Scientist: The surface this minibinder covers is a mostly helical face of a TetR family transcriptional regulator from Pseudomonas, with small and hydrophobic residues lying among acidic ones.

The target sequence is: MAFDRTQQLEQALLAVIAAATKMGVSSDALCAEAVGGLMADRNWQWSLSEHKHGAADEIEEALTKYLLAGVAKSPPTYRESPLL

The starting binder is: SLNEEIIEAVLRSTRNFMQDYINYVVREIDPDVDEEEVVERFRRFEEILLRKVPPEIREELRRRFKEILEDVVEEFRELRERVRRERRRRRRQ

Folding the sequences together gives this model.
Amino acid sequence: MAFDRTQQLEQALLAVIAAATKMGVSSDALCAEAVGGLMADRNWQWSLSEHKHGAADEIEEALTKYLLAGVAKSPPTYRESPLL
Amino acid sequence: SLNEEIIEAVLRSTRNFMQDYINYVVREIDPDVDEEEVVERFRRFEEILLRKVPPEIREELRRRFKEILEDVVEEFRELRERVRRERRRRRRQ
């Protein structure tokens, strides 16, 4: 099935976003610079201009999935978790 | 509620993403980027988000996104003019 590679790439992108945030990089900032570079045809040797819109969409898809998953895991200290 | 938490997180992330996007593009790539391209990236991000959120909050988010888009466009224009002014002054020195 063709979805295996698509799912693998999405998981890889999500893992990179998660790892970056663990290293202290905002997921919004990371993805915004990646999208900005793609849309401006930065001279990244591997970038292909004909794929920039689709690649930007995929980054935004991953960012929104990452964001919504984070909302589902509300931190306990935020919700009312005072020390006894 | 969870829906209120989703709305707040989505609005905050949308503002942060777009602010970071316009800062990067204007300051490090080209301050003369077409404003319509900025609007198009906002609308794509909005479309993706609205598809993924619970249906019952979509209309409220659409209303809030219109306000954010207005703010983002104003911030883009202000930043662009500031960067253009800074580059003109550097050329004169």

How do they meet?

Colleague: The structures and the effects on binding are all computed, not measured. The binder's first helix lays F17, Y21 and Y24 over a patch that includes target A32, V35, G36 and L63. Its second brings R41, R44, R51 and K52 to the acidic target residues D57, E60 and E61. Each mutant is compared with the parent sequence, the best binder up to that point.

Scientist: What happens with N16F and R51A?

Colleague: Computed binding goes down. Phenylalanine still rests against target D28, but alanine gives up the salt bridge to target E61. Losing that charge pair may be the cost, as may placing a nonpolar ring beside an acid.

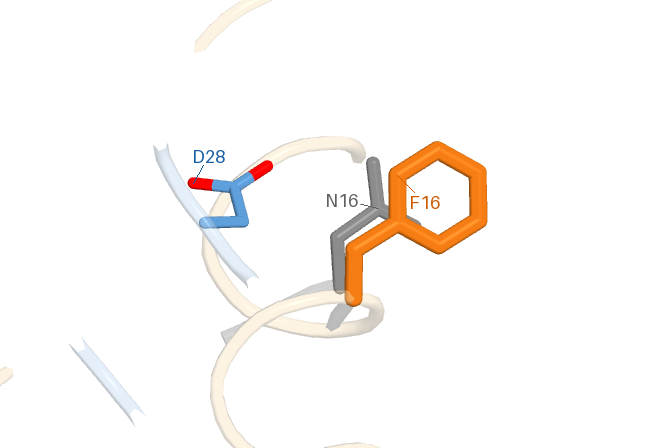
N16F beside target D28, with the old side chain gray, the new one orange and target residues blue. Throughout, dashed lines are the polar contacts of just the one model drawn; the text counts only contacts that most of the models share.

Scientist: And D20H, Y24F and D32N together?

Colleague: That mutant is predicted to bind more tightly and becomes the parent sequence. Histidine stays against target A29, though without aspartate's hydrogen bond to its backbone. Phenylalanine covers target E33 and G36 as tyrosine did, and binder residue 32 makes no lasting contact. The contacts don't explain the gain, but shedding negative charge plausibly suits this acidic surface.

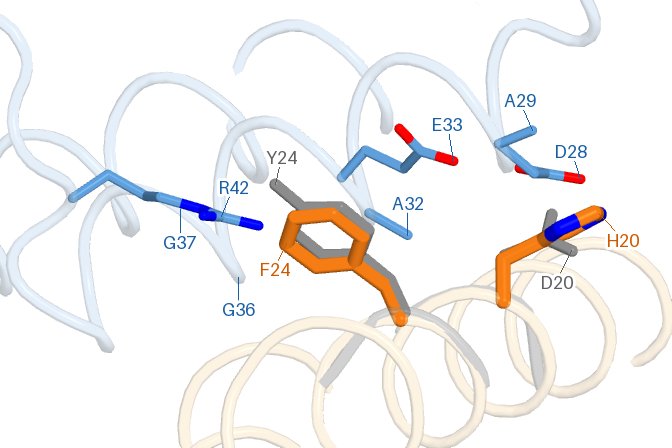
Y24F and D20H near target D28, A29, E33 and G36.

Scientist: How do A9G and F24M fare?

Colleague: They rank lower. Glycine all but loses alanine's contact with target L67 and tends to loosen helices. Methionine still reaches target E33 and G36, though a flexible chain may cover them less well than a flat ring.

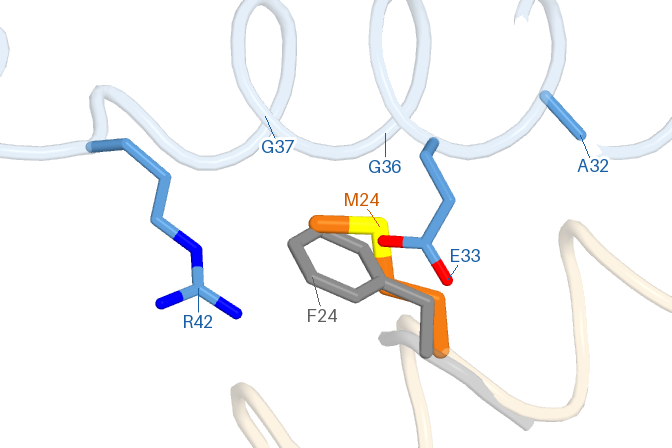
F24M against target E33 and G36.

Scientist: What about Y21F with E28D?

Colleague: The ranking is about the same. Phenylalanine keeps tyrosine's contacts with target V35 and G36, suggesting the hydroxyl is dispensable. The shorter acid at binder position 28 loses a hydrogen bond between the binder's backbone and target R42, at no evident net cost.

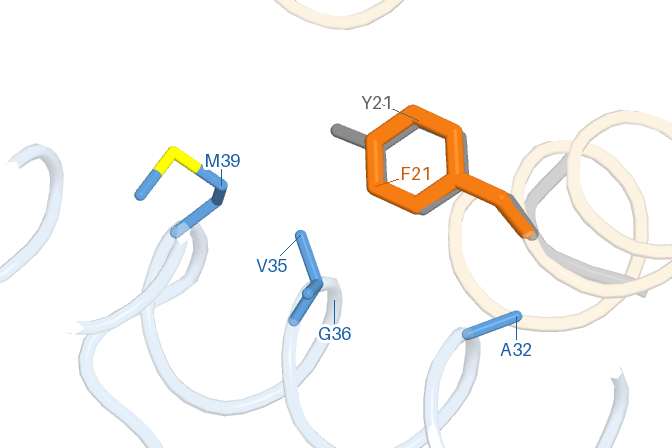
Y21F beside target A32, V35, G36 and M39.

Scientist: Suppose the replacements are F24Y, E40D and R41Q.

Colleague: Computed binding hardly moves. Tyrosine adds contact with target G37 and a hydrogen bond to target R42. Glutamine trades arginine's salt bridges with target D57 and E60 for a hydrogen bond to E60, while binder residue 40 stays out of the interface. Gains and losses may cancel.

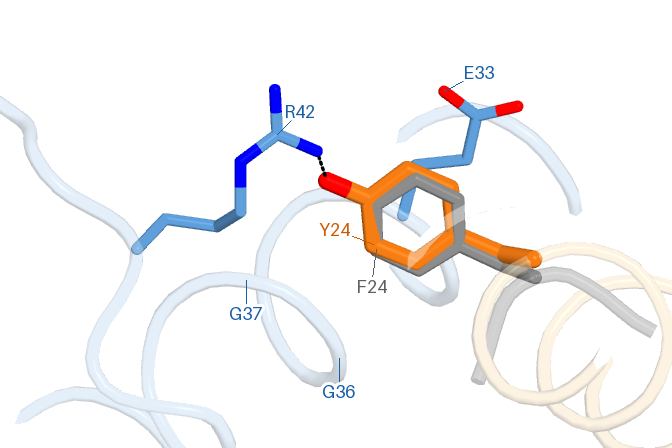
F24Y near target E33, G36, G37 and R42.

Scientist: What do A9R and K52Y do?

Colleague: They leave the ranking roughly level. Arginine reaches target V71, where alanine touched target L67. Tyrosine exchanges lysine's salt bridge with target E61 for a hydrogen bond, keeps target T64 and adds target K65, which may compensate.

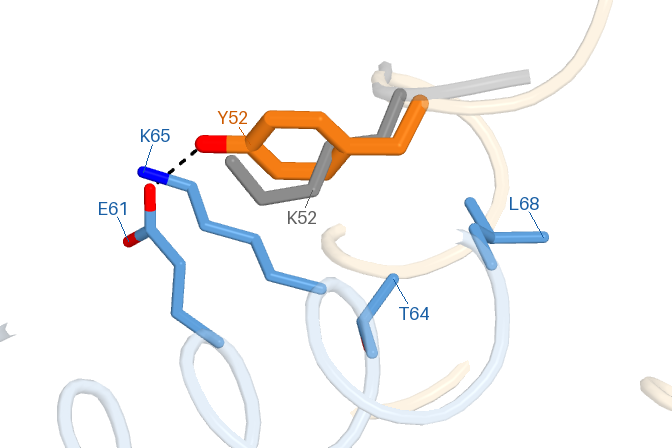
K52Y among target E61, T64, K65 and L68.

Scientist: And Y21P, F24L and R51L?

Colleague: This mutant ranks far lower, and no reliable bound arrangement emerges, so its contacts are unknown. It removes the rings over target G36 and the arginine paired with target E61. Proline also lacks the backbone NH a helix needs, making it a likely contributor.

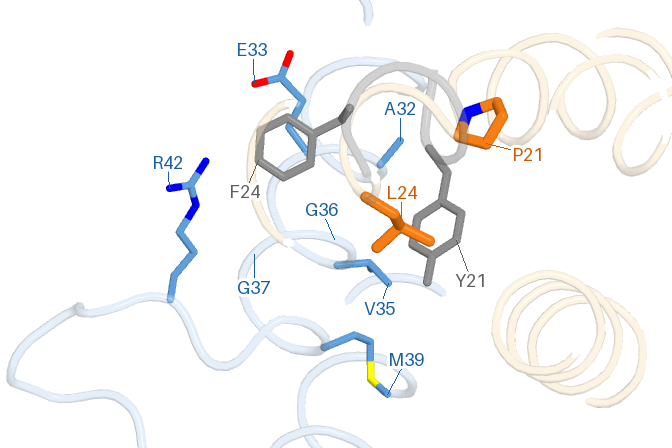
F24L and Y21P, with the mutant laid onto the parent's pose, near target E33, V35 and G36.

Scientist: What comes of F45L and E46M?

Colleague: Computed binding goes up, and both replacements pass into the parent sequence. Leucine gives up phenylalanine's contact with target L63 but stays against target E60, adding a hydrogen bond to it through the binder's backbone. Methionine makes no lasting target contact, though it removes another acid. Elsewhere, binder Y21 gains target A32, and binder R41 gains target V35 and A56, so the helices may settle better.

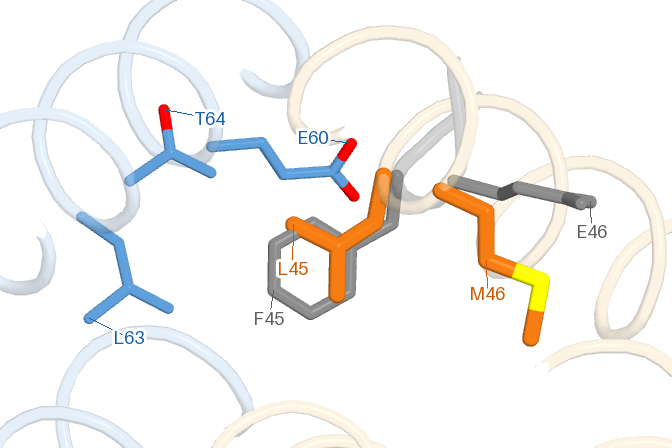
F45L and E46M, with target E60, L63 and T64.

Scientist: How about V25I, I29V and R41N?

Colleague: Predicted binding is much weaker. Isoleucine makes fuller contact with target G36, while valine keeps target A40 but loses target R42. Arginine lay along target V35, M39 and A56 and paired with target D57 and E60, whereas asparagine only grazes V35 and E60. Since the glutamine mutant held level, lost reach may matter alongside lost charge.

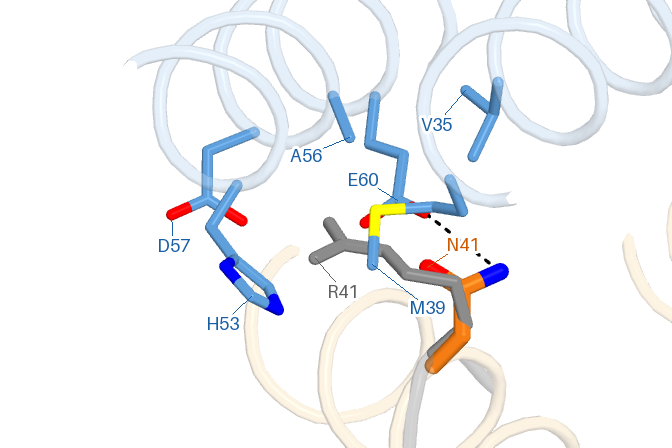
R41N near target V35, M39, A56, D57 and E60.

Scientist: Where does a mutant with A9I and F24I land?

Colleague: It ranks far lower. Isoleucine at binder position 9 improves contact with target V71, but the one at 24 meets target A32 and E33 and leaves target G36. Glycine has no side chain, so a ring can lie close over it, which a branched residue probably cannot mimic. Either replacement could contribute.

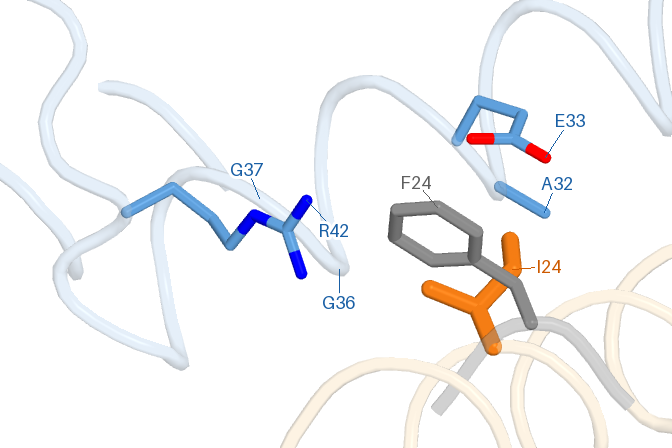
F24I beside target A32, E33 and G36.

Scientist: And R44P with I48V?

Colleague: Computed binding goes down sharply. Proline loses arginine's salt bridge to target D57 and probably distorts the second helix. The smaller valine keeps target E61 and T64 but no longer reaches target E60.

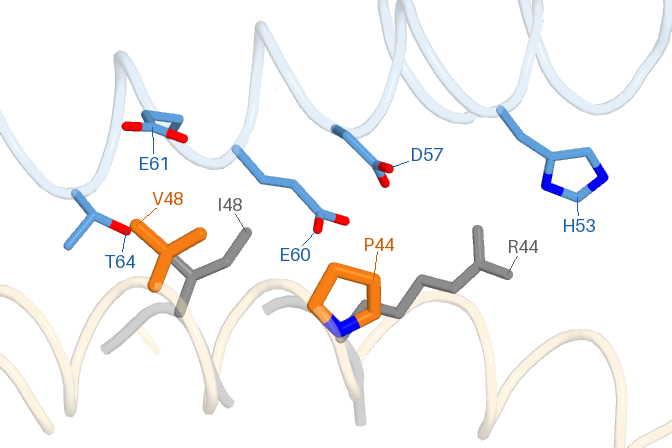
I48V and R44P facing target D57, E60, E61 and T64.

Scientist: What is the result of F17Y, R41W and K52N?

Colleague: The mutant is predicted to bind far more weakly. Tyrosine hydrogen-bonds to target E60 and gains target D28 while leaving target V35. Tryptophan retains arginine's hydrophobic contacts, but not its salt bridges to target D57 and E60. Asparagine hydrogen-bonds to target E61, without lysine's salt bridge or its reach to target L68. Stripping these positive charges together is a plausible cause.

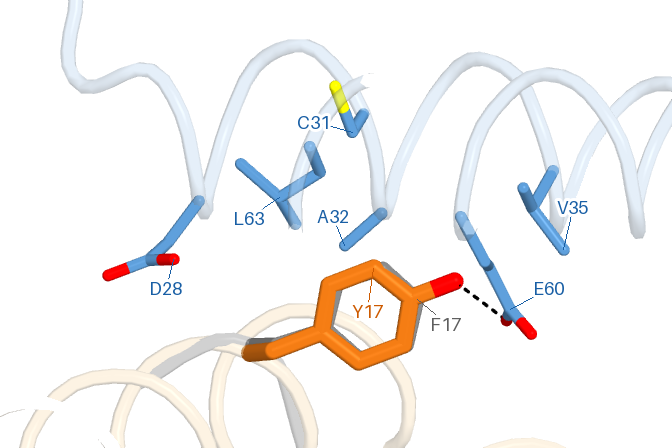
F17Y among target D28, C31, A32, V35, E60 and L63.

Scientist: What about V10Q, Y21I and F24Y?

Colleague: The ranking is far lower, and the predicted placement is too uncertain to read contacts from. Binder V10 only skimmed target L67 and L68, and tyrosine at binder position 24 has been tolerated. I suspect losing the ring over target A32, V35 and G36, though glutamine might also disturb the binder's own packing.

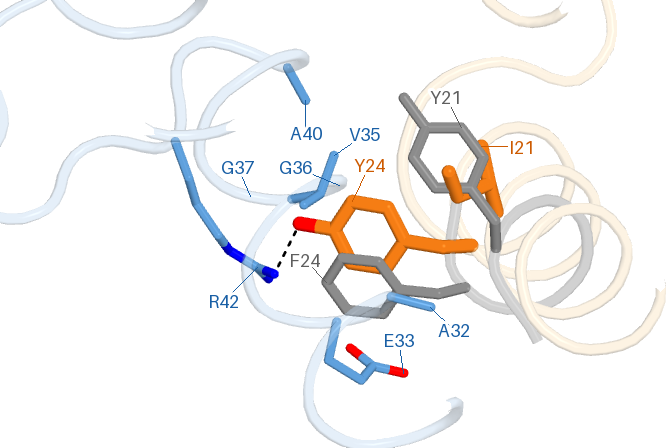
F24Y and Y21I near target A32, E33, V35 and G36.

Scientist: How does A9Y with K52R compare?

Colleague: It is predicted to bind more weakly. Tyrosine covers more of target L67 and V71. Arginine keeps lysine's salt bridge to target E61 and hydrogen bond to target T64, though not the bond to E61's backbone. The contacts offer little explanation.

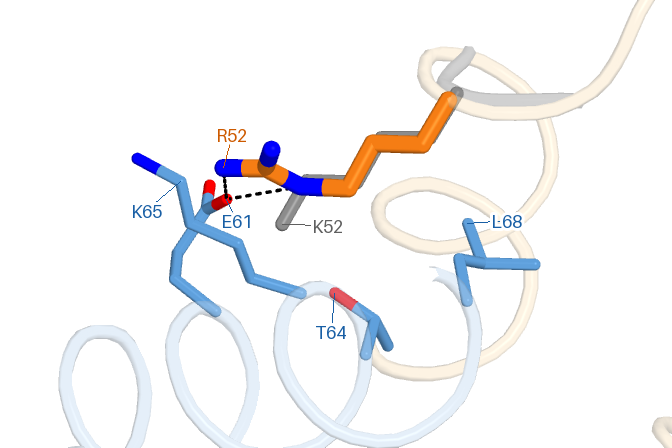
K52R beside target E61, T64, K65 and L68.

Scientist: And E8K with L49R?

Colleague: This pair ranks higher and is carried into the parent sequence. Arginine preserves leucine's contact with target T64 and adds a hydrogen bond, a sensible match for threonine's methyl and hydroxyl. Lysine makes no lasting contact, but both replacements make the binder more positive, which may help. The gain comes despite binder N16 losing its hydrogen bond to target D28 and binder E28 nearing the like-charged target E33.

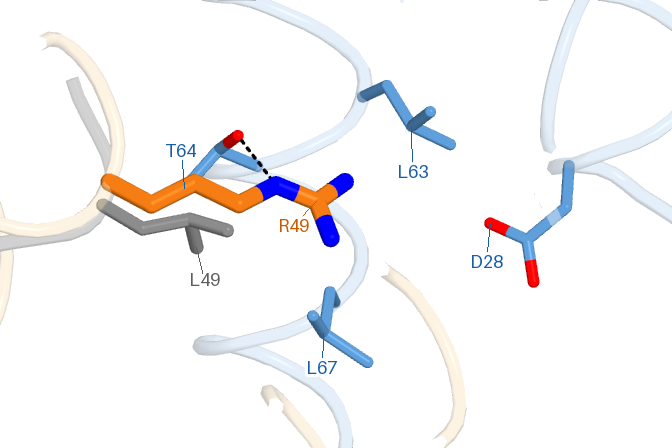
L49R near target L63, T64 and L67.

Scientist: What follows from L2E and F17Y?

Colleague: Computed binding is essentially unchanged. Glutamate, like leucine, only brushes target V71. Tyrosine again swaps target V35 for target D28 and hydrogen-bonds to target E60. That suggests the earlier F17Y mutant suffered mainly from R41W, K52N or both.

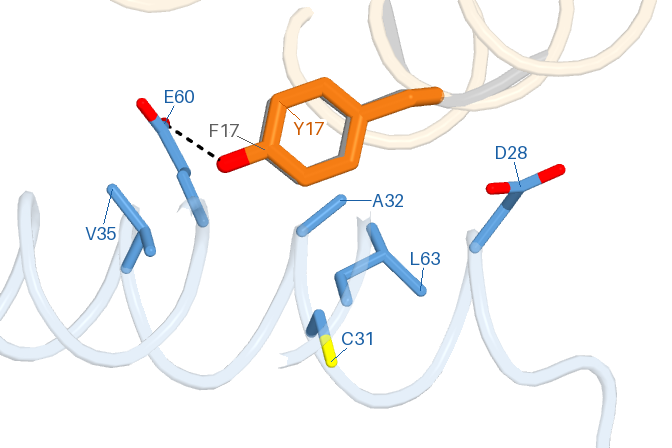
F17Y with target D28, C31, A32, V35, E60 and L63.

Scientist: How about E37D and R49A?

Colleague: Computed binding goes down. Neither acid at binder position 37 holds a target contact, while alanine loses the hydrogen bond to target T64 and scarcely reaches it. This supports a role for arginine, without isolating it.

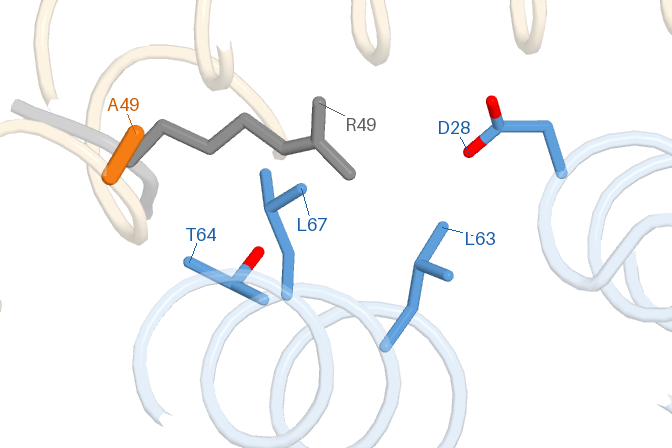
R49A near target L63, T64 and L67.

Scientist: What of L2I and L45F?

Colleague: The mutant ranks about level with its parent. Isoleucine sits more fully against target V71, and phenylalanine meets target E60 as leucine does. With the ring restored at no clear cost, leucine alone may not explain the earlier gain from F45L and E46M.

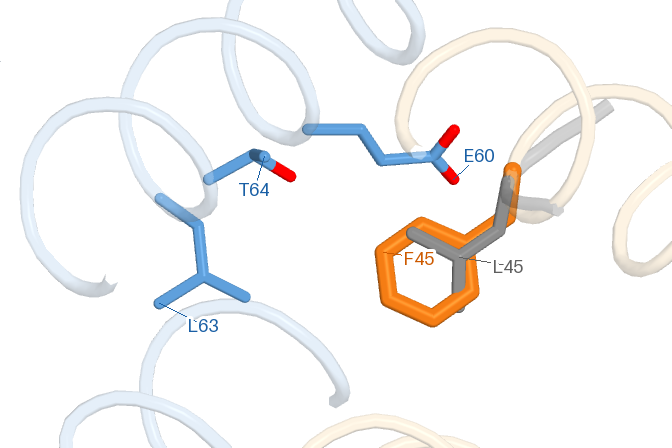
L45F beside target E60, L63 and T64.

Scientist: And V10A with L45M?

Colleague: There is no clear change in computed binding. Alanine skims only target L67, where valine also skimmed target L68. Methionine keeps the contact with target E60, so binder position 45 seems to accept various sizeable hydrophobic side chains.

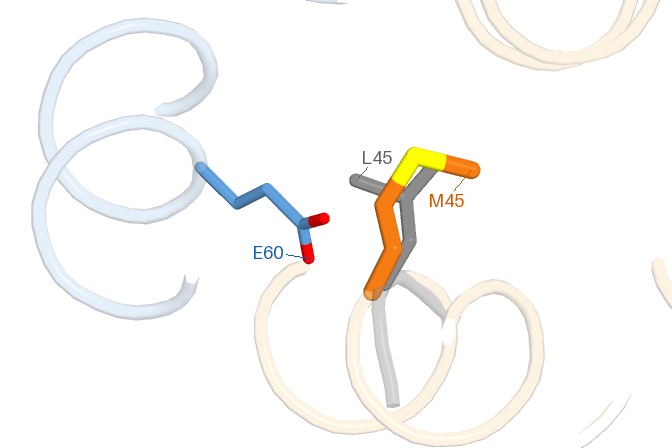
L45M against target E60.

Scientist: Which design comes out best overall?

Colleague: The one carrying E8K, D20H, Y24F, D32N, F45L, E46M and L49R. It ranks far higher than the start, and its interface is predicted with confidence.

Its sequence is: SLNEEIIKAVLRSTRNFMQHYINFVVREIDPNVDEEEVVERFRRLMEIRLRKVPPEIREELRRRFKEILEDVVEEFRELRERVRRERRRRRRQ

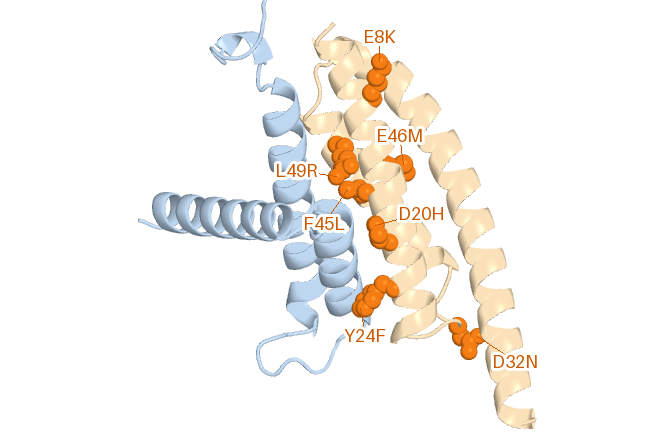
The final complex, with the target pale blue, the binder pale orange and side chains that differ from the start as orange spheres.

Scientist: So what does this target want from a binder?

Colleague: The predictions favor aromatic rings at binder positions 17, 21 and 24, covering target C31, A32, V35, G36 and L63, with either phenylalanine or tyrosine tolerated. On the second helix, they favor long, positive side chains: binder R41 and R44 toward target D57 and E60, binder R51 and K52 toward target E61, and binder R49 hydrogen-bonding to target T64. Among these, binder positions 45 and 48 supply hydrophobic contact along target E60 and E61. Every step upward also made the binder less negative, though replacements came in groups, so individual credit remains an inference.

The predictions disfavor proline within either helix, nonaromatic residues at binder positions 21 and 24, and giving up several salt bridges without compensating contacts. Extra bulk at binder position 9, toward target L67 and V71, brings no predicted benefit in these mutants.